# Reading an antibody interface on a Bifidobacterium helix-turn-helix protein

The surface this antibody covers is mostly helical, with a patch of proline, tyrosine, alanine, leucine and isoleucine bordered by charged side chains. It belongs to an HTH cro/C1-type domain-containing protein from Bifidobacterium, and the sequence may represent just one domain.

Target: MTNKQSMADRWIGATVSRLLKEDGYKYSDMARRMRMPYSTFSAKRHGRSPFSFPEIYAICLITGRDPAEFVPPKSHLRLLPKHPGK

Starting antibody Fv: VH: QVQLVQSGAEVKKPGASVKVSCKASGYIFTLETIHWVRQAPGQGLEWMGYILPILGLTEYNQKFKDRVTMTRDTSTSTVYMELSSLRSEDTAVYYCARFDLFDGGLGYWGQGTLVTVSS VL: DVVMTQSPLSLPVTLGQPASISCRSSQSLLTKRGINKLHWFQQRPGQSPRRLIYKASNRSSGVPDRFSGSGSGTDFTLKISRVEAEDVGVYYCSQDLLNLLTFGGGTKVEIK

A model of the two together, with the target as the first chain:
Amino acid sequence: MTNKQSMADRWIGATVSRLLKEDGYKYSDMARRMRMPYSTFSAKRHGRSPFSFPEIYAICLITGRDPAEFVPPKSHLRLLPKHPGK
Amino acid sequence: QVQLVQSGAEVKKPGASVKVSCKASGYIFTLETIHWVRQAPGQGLEWMGYILPILGLTEYNQKFKDRVTMTRDTSTSTVYMELSSLRSEDTAVYYCARFDLFDGGLGYWGQGTLVTVSS
Amino acid sequence: DVVMTQSPLSLPVTLGQPASISCRSSQSLLTKRGINKLHWFQQRPGQSPRRLIYKASNRSSGVPDRFSGSGSGTDFTLKISRVEAEDVGVYYCSQDLLNLLTFGGGTKVEIK
Repeated sequence: MTNKQSMADRWIGATVSRLLKEDGYKYSDMARRMRMPYSTFSAKRHGRSPFSFPEIYAICLITGRDPAEFVPPKSHLRLLPKHPGK
Repeated sequence: QVQLVQSGAEVKKPGASVKVSCKASGYIFTLETIHWVRQAPGQGLEWMGYILPILGLTEYNQKFKDRVTMTRDTSTSTVYMELSSLRSEDTAVYYCARFDLFDGGLGYWGQGTLVTVSS
Repeated sequence: DVVMTQSPLSLPVTLGQPASISCRSSQSLLTKRGINKLHWFQQRPGQSPRRLIYKASNRSSGVPDRFSGSGSGTDFTLKISRVEAEDVGVYYCSQDLLNLLTFGGGTKVEIK
């Protein structure tokens, strides 16, 4: 992975992690219900790989949460700062 | 327009299985779940579960969890509901219905498939 | 499990008169975003169900304006302002909180 990972992907992954914990879902159970390998789910939850919109919707189907809860705040729609001197 | 076309009526003996198909026309699989709802003669509607076709994700009513399997075939835009270990009380019309992602609720219904379980 | 209770079970109505059907849920159907996860369906004799009202109060496309839905939380009402012959059938409420659906027992509307 490059250092160009979006702040939105990290925020969404953290939000999934937090909301599942609040709702009492084990991460392994969520991955299994989504038919996603656990290592893939873990990468997405930590923001190393993005969730697709259908995957977010599947989480919403299972948890009953509104998709709007996974829309990053405006401050997280930015890329990481560029290297100095470029 | 969106249409859900189901397979034809079936007559089964107790202990057998039935597999009902539901073909969606006018679109390939989307984010909208396909639900199965049955109705015994003279009775109300009973929800059985859903499948999210794009991911193959399923959720079942606990009443049927051990006997129902929902699958999809993306190449034919078709979902299937299989109910095993049939009993006479499983005699019903089985409907597929598509959840309306934008408005909410089951906005589109198939024509229904009568499954009769008799010895 | 969310239990949906409809009343009355049978509703004989004179043509041109109003009809009112009640639906009560064992849990609130109002989400944190202010959405009632309650829908109404009509099943005419010999036909598949059709959605009339979604999210408590919104008419589906093609549904006449004599149908209206109201209520919030646990108590909901479907009204038909002037019953027509084509309105004969069974009406169901349904909830989809957590996308695990349950239906009310149905209300049979018939012309007396």

Every structure and every effect on binding described here comes from computation, not from experiment. Binder residues are marked HC (heavy chain) or LC (light chain) and numbered sequentially along each chain; unmarked residues are the target's. Each variant is built from and compared with the reference, the best design so far, which is initially the starting Fv.

## The CDR-H2 loop

What does HC Leu52Arg do to predicted binding?

Result: The variant is far less likely to bind, by the model. The leucine rests against Tyr57, Ala58 and Leu61, whereas with arginine no reliable complex emerges. A long, charged side chain probably pays heavily for shedding water in this nonpolar patch.

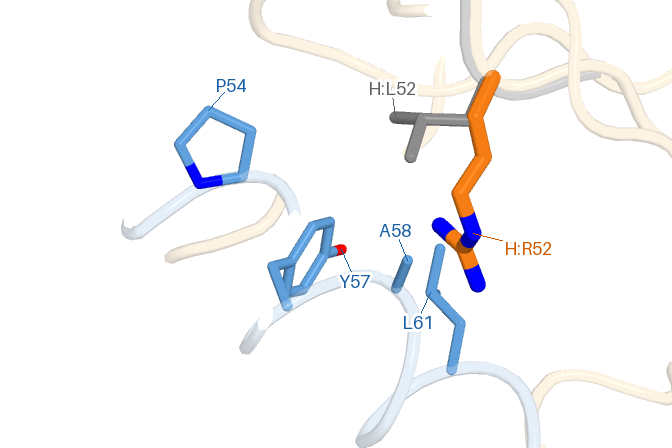
HC Leu52Arg is overlaid on the reference pose near Pro54, Tyr57, Ala58 and Leu61, with the old side chain gray, the new one orange and target residues blue. These views use one predicted model apiece and draw its polar contacts as dashes; the text follows the consensus of the predictions, so the two can differ.

How does HC Gly56Ser compare?

Result: The prediction is essentially unchanged, and the reference stays. Glycine's backbone hydrogen bond to Arg35 gives way to a glancing contact from serine. Framework HC Arg72 also no longer lies near Arg35, so relief of repulsion may offset the lost bond.

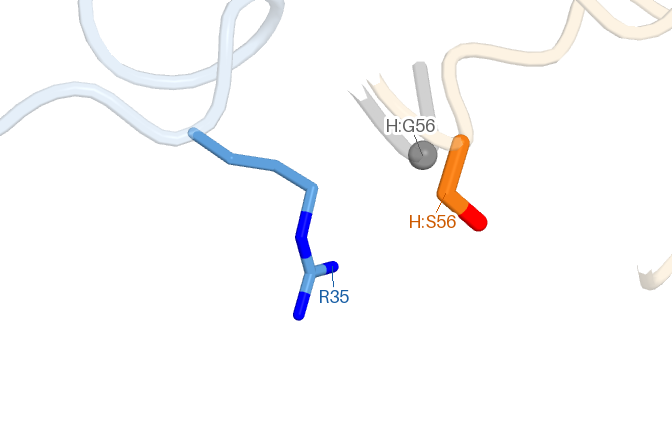
HC Gly56Ser is shown beside Arg35.

What happens with HC Leu52Lys?

Result: The calculation strongly disfavors it. Leucine's packing against Tyr57, Ala58 and Leu61 again gives way to an uncertain placement. Lysine is slimmer than arginine but also charged, which supports the inference that this site resists burying a charge.

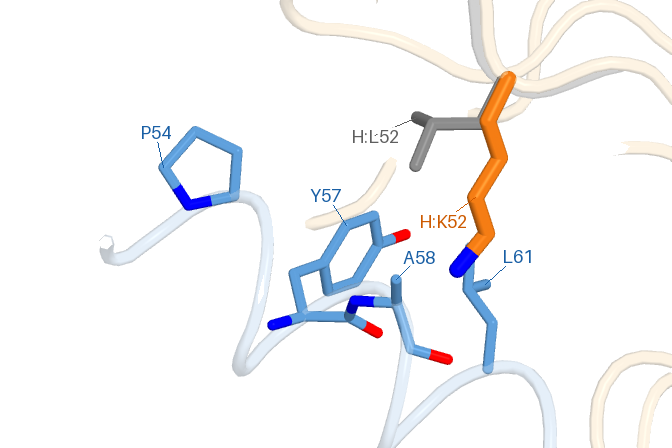
HC Leu52Lys is overlaid on the reference pose near Pro54, Tyr57, Ala58 and Leu61.

## CDR-L1 and CDR-L3

How does the model respond to LC Arg33His?

Result: The variant scores below the reference. Arginine lies against Asp66, and with histidine the model cannot settle on a pose. Being shorter and mostly neutral, histidine may be a poorer partner for this acidic residue.

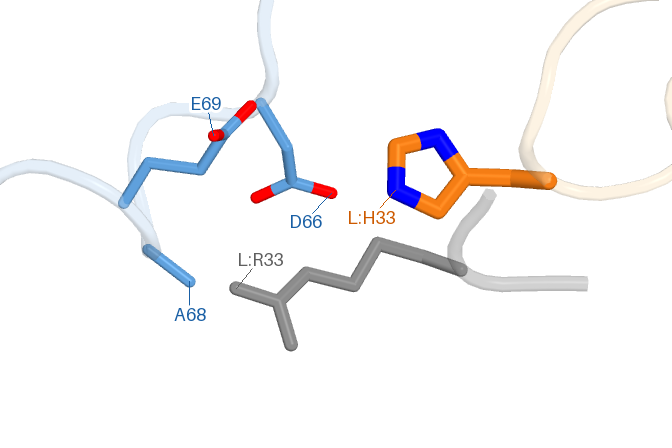
LC Arg33His is shown with Asp66, Ala68 and Glu69.

And LC Arg33Lys?

Result: It comes out level in the prediction and is not carried forward. Lysine only grazes Asp66, and the like-charge pairing of HC Arg72 with Arg35 disappears. A flexible positive side chain seems sufficient here, even without close packing.

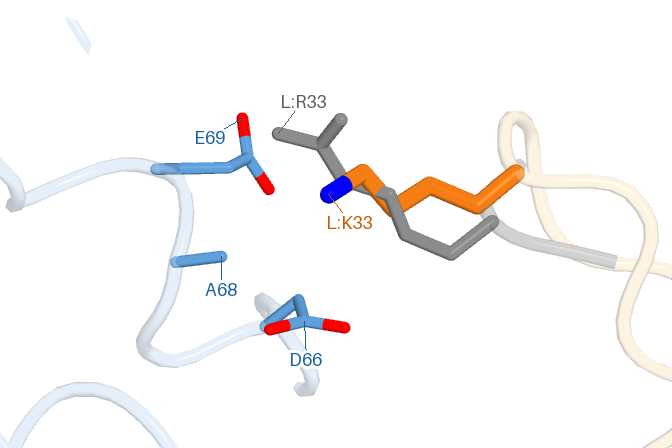
LC Arg33Lys is shown with Asp66, Ala68 and Glu69.

What is the effect of LC Asn99Asp?

Result: The predicted effect is negative. This CDR-L3 asparagine touches Leu61 and hydrogen-bonds to its backbone, while the aspartate variant has no dependable pose. Aspartate has nearly the same shape but is charged and cannot donate a side-chain hydrogen bond, so it probably suits a backbone carbonyl poorly.

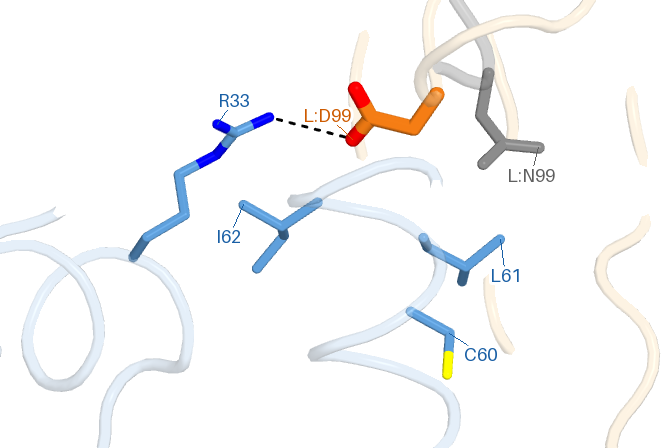
LC Asn99Asp is shown with the target's Arg33, Cys60, Leu61 and Ile62.

## CDR-H1 and CDR-H2

Where does HC Leu55Gln leave the design?

Result: It comes out far behind in the prediction. Leucine covers Pro54, but glutamine leaves the binder's position unresolved. The proline ring offers a nonpolar surface and no hydrogen-bond donor, so it likely gives an amide little in return for lost water.

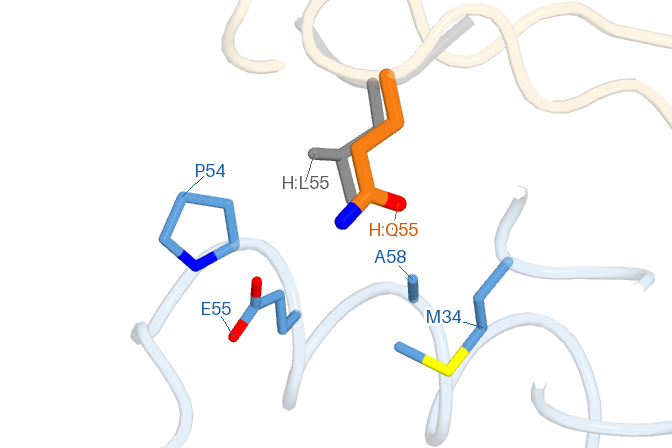
HC Leu55Gln is overlaid on the reference pose near Met34, Pro54, Glu55 and Ala58.

What follows from HC Glu32Ala, in CDR-H1?

Result: The variant is far more likely to bind, by the model, and becomes the reference. Neither side chain makes a lasting contact with the target, but the pose shifts. HC Leu31 gains a backbone hydrogen bond to Tyr57 and leaves Pro54. HC Tyr50 trades packing on Leu61 for a hydrogen bond to Arg33, and HC Leu57 settles against Arg35 as HC Gly56 loses its bond there.

The benefit appears indirect. Removing the glutamate may let the loops sit differently, though the contacts do not establish the cause.

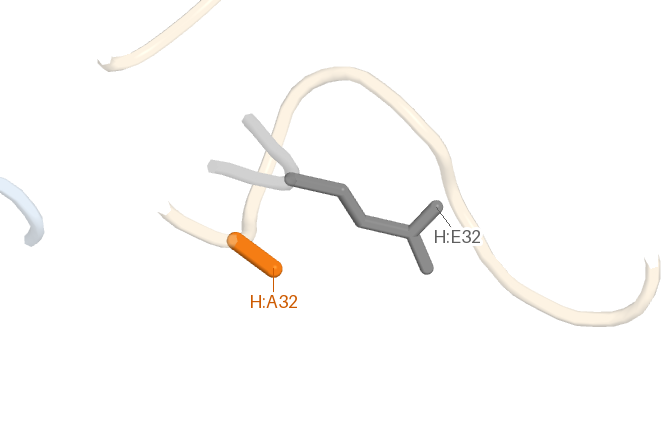
HC Glu32Ala is shown with no target residue near enough to draw.

How does HC Tyr50Asn fare against this reference?

Result: The calculation has no clear preference, so tyrosine stays. Its hydrogen bond to Arg33 is lost and asparagine finds no regular partner, while LC Lys32 picks up contact with Asp23. That hydrogen bond seems dispensable.

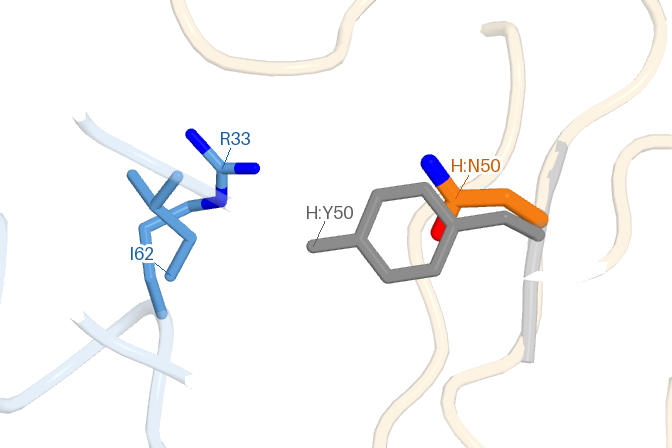
HC Tyr50Asn is shown with the target's Arg33 and Ile62.

What does HC Leu52Phe change?

Result: The calculation disfavors this substitution. Leucine now lies against Ala58 and Leu61, whereas phenylalanine meets Pro54, Tyr57 and Leu61 in a shifted pose. HC Leu31 loses its hydrogen bond and packing with Tyr57, HC Tyr50 moves from Arg33 back to Leu61, and LC Arg33 returns to Asp66. The ring is nonpolar but probably too bulky to leave its neighbors in place.

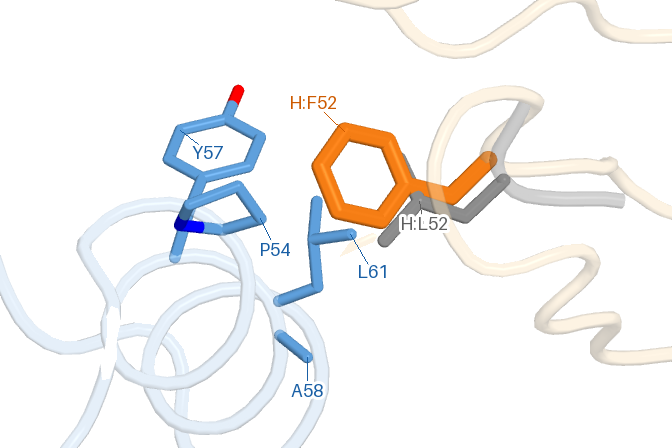
HC Leu52Phe is shown with Pro54, Tyr57, Ala58 and Leu61.

## The CDR-L1 edge

What does the model make of LC Arg33Tyr?

Result: The variant scores far below the reference. Here the arginine forms a salt bridge with Glu69 and lies against Arg65 despite their like charges; with tyrosine, no trustworthy pose is found. Together with the histidine and lysine variants, this suggests that the acidic edge prefers a flexible cation to a ring.

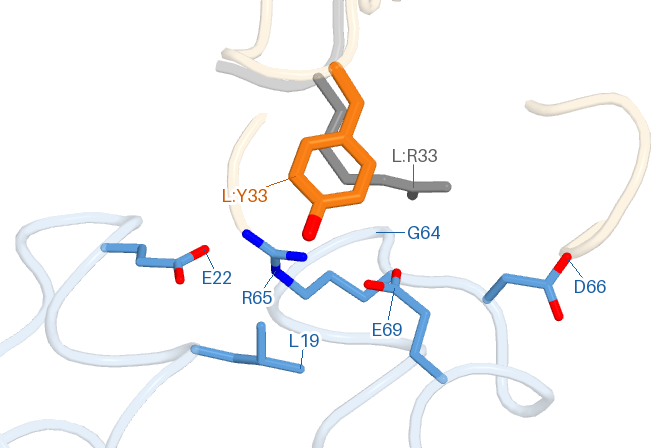
LC Arg33Tyr is overlaid on the reference pose near Leu19, Glu22, Gly64, Arg65, Asp66 and Glu69.

How does the neighboring LC Lys32Gly turn out?

Result: It is less likely to bind, by the model. Lysine rests on Glu22 and hydrogen-bonds to its backbone, while glycine merely brushes Arg65. The pose moves: LC Lys37 bonds to the Gly64 backbone and LC Lys55 pairs with Asp66, but HC Ile54 and HC Leu55 leave Pro54, and HC Thr58 loses its bond to Arg35. The lysine may thus help hold the whole Fv in register.

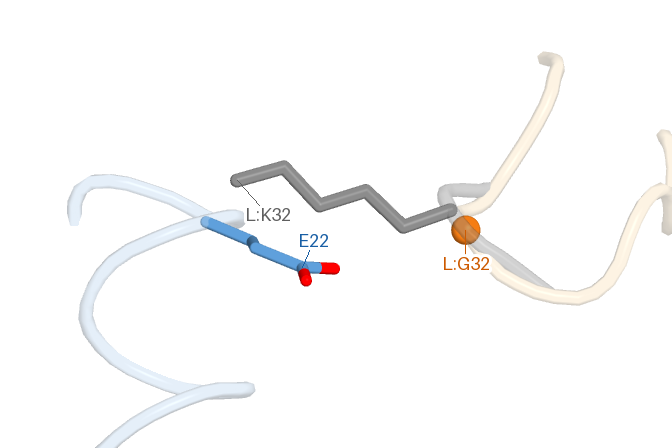
LC Lys32Gly is shown near Glu22, with the reference binder overlaid on the new pose.

## HC loops around the helical patch

What comes of HC Tyr50Trp?

Result: The predicted effect is neutral, and the reference stands. Tryptophan gives up the hydrogen bond to Arg33 and only skims Ile62. HC Glu59 loses its salt bridge to Arg32 and packing on Arg33, and LC Lys32 its packing on Glu22; the contacts do not explain why this costs so little. With both asparagine and tryptophan tolerated, the position appears permissive.

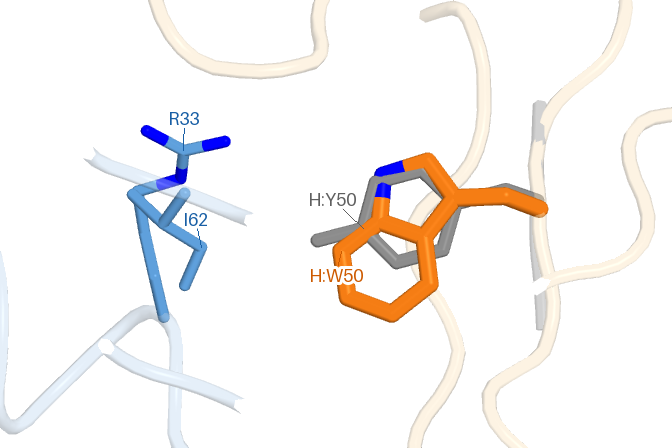
HC Tyr50Trp is shown with the target's Arg33 and Ile62.

What difference does HC Thr33Ser make?

Result: The variant comes out far ahead in the prediction and becomes the reference. Both side chains make only marginal contact with Leu61. Elsewhere, HC Phe102 gains packing on Asp66, HC Phe99 leaves Leu61, and HC Glu59 loses its salt bridge and packing with Arg33. Dropping a methyl group may let CDR-H3 settle differently, but these changes do not readily explain so large a gain.

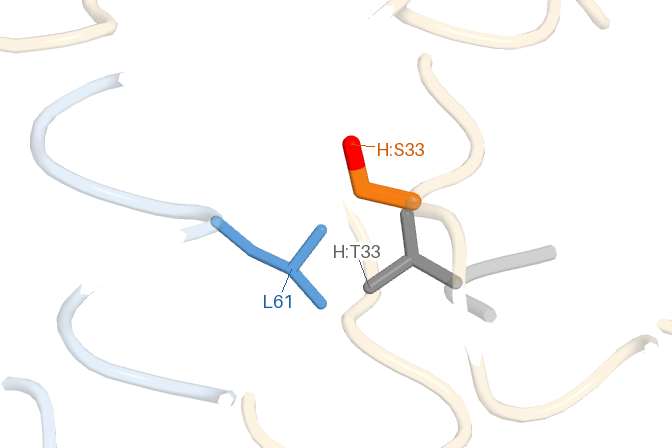
HC Thr33Ser is shown beside Leu61.

Where does HC Leu52Val fall?

Result: It scores about even with the reference, so leucine is retained. Valine keeps Ala58 and Leu61 but no longer reaches Ile62. HC Tyr50 takes up contact with Ile62, LC Asn99 bonds to that residue's backbone, and LC Leu98 meets Gly24. Neighbors apparently compensate for a smaller aliphatic side chain more easily than they accommodate a ring or a charge.

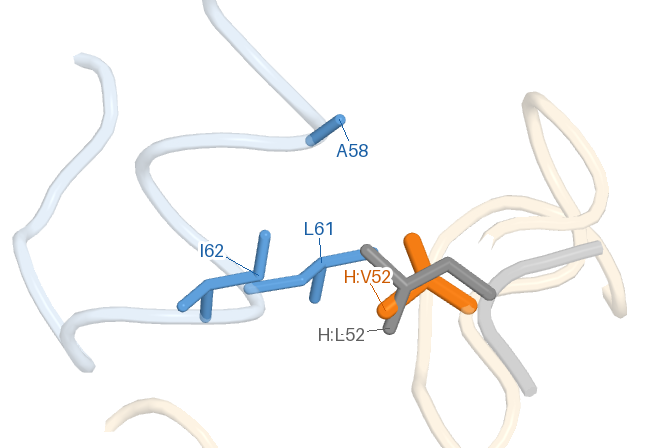
HC Leu52Val is shown with Ala58, Leu61 and Ile62.

What is predicted for HC Ile54Thr?

Result: The predicted effect is strongly negative. Isoleucine spans Pro54, Tyr57 and Ala58, while threonine keeps only Pro54. HC Leu52 also loses Ile62 and HC Leu55 loses Glu55, as HC Glu59 switches its salt bridge from Arg32 to Arg33 and HC Leu101 meets Cys60. Threonine is branched like isoleucine but shorter and polar, so it probably covers this patch poorly.

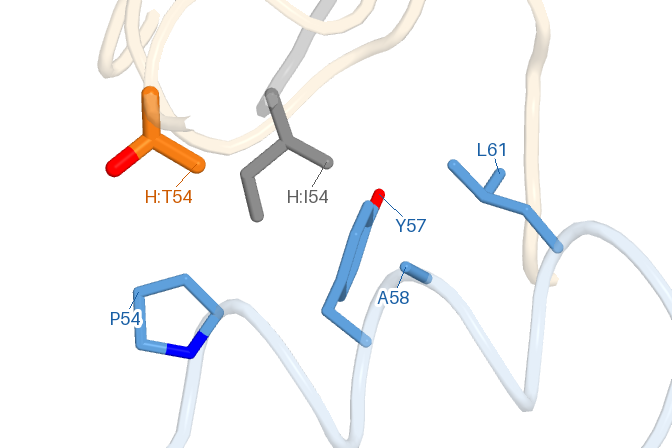
HC Ile54Thr is shown with Pro54, Tyr57, Ala58 and Leu61.

## What the target asks of a binder

The best design carries HC Glu32Ala+Thr33Ser. It is far more likely to bind than the starting Fv, by the model, and its interface is predicted with confidence.

Final Fv: VH: QVQLVQSGAEVKKPGASVKVSCKASGYIFTLASIHWVRQAPGQGLEWMGYILPILGLTEYNQKFKDRVTMTRDTSTSTVYMELSSLRSEDTAVYYCARFDLFDGGLGYWGQGTLVTVSS VL: DVVMTQSPLSLPVTLGQPASISCRSSQSLLTKRGINKLHWFQQRPGQSPRRLIYKASNRSSGVPDRFSGSGSGTDFTLKISRVEAEDVGVYYCSQDLLNLLTFGGGTKVEIK

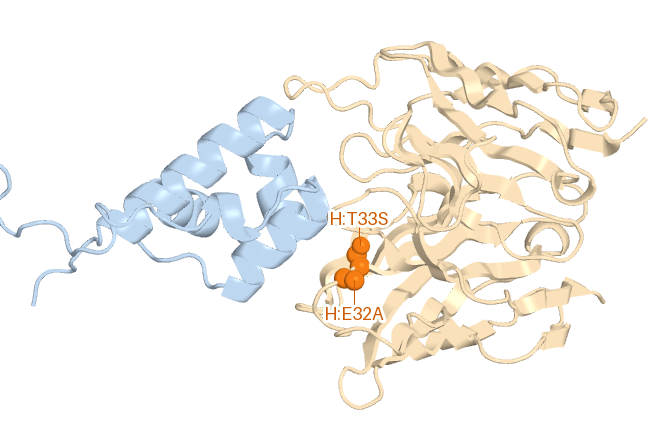
The whole final complex is shown with the target pale blue, the binder pale orange and the side chains that differ from the start as orange spheres.

The predictions favor aliphatic side chains over the patch formed by Pro54, Tyr57, Ala58, Leu61 and Ile62: leucine or valine at HC 52, isoleucine at HC 54 and leucine at HC 55. HC Leu31, HC Leu101 and HC Phe102 extend the modelled interface from Tyr57 to Pro67, though they are not varied here.

Around the rim, the predictions favor arginine or lysine at LC 33 near Asp66 and Glu69, lysine at LC 32 beside Glu22, and asparagine over aspartate at LC 99. Behind the contact surface they prefer the smaller alanine at HC 32 and serine at HC 33, while HC 50 and HC 56 tolerate the alternatives tried.

By the same calculations, the substitutions to avoid are a positive charge or a bulky ring at HC 52, polar side chains at HC 54 and HC 55, rings at LC 33, glycine at LC 32 and a negative charge at LC 99.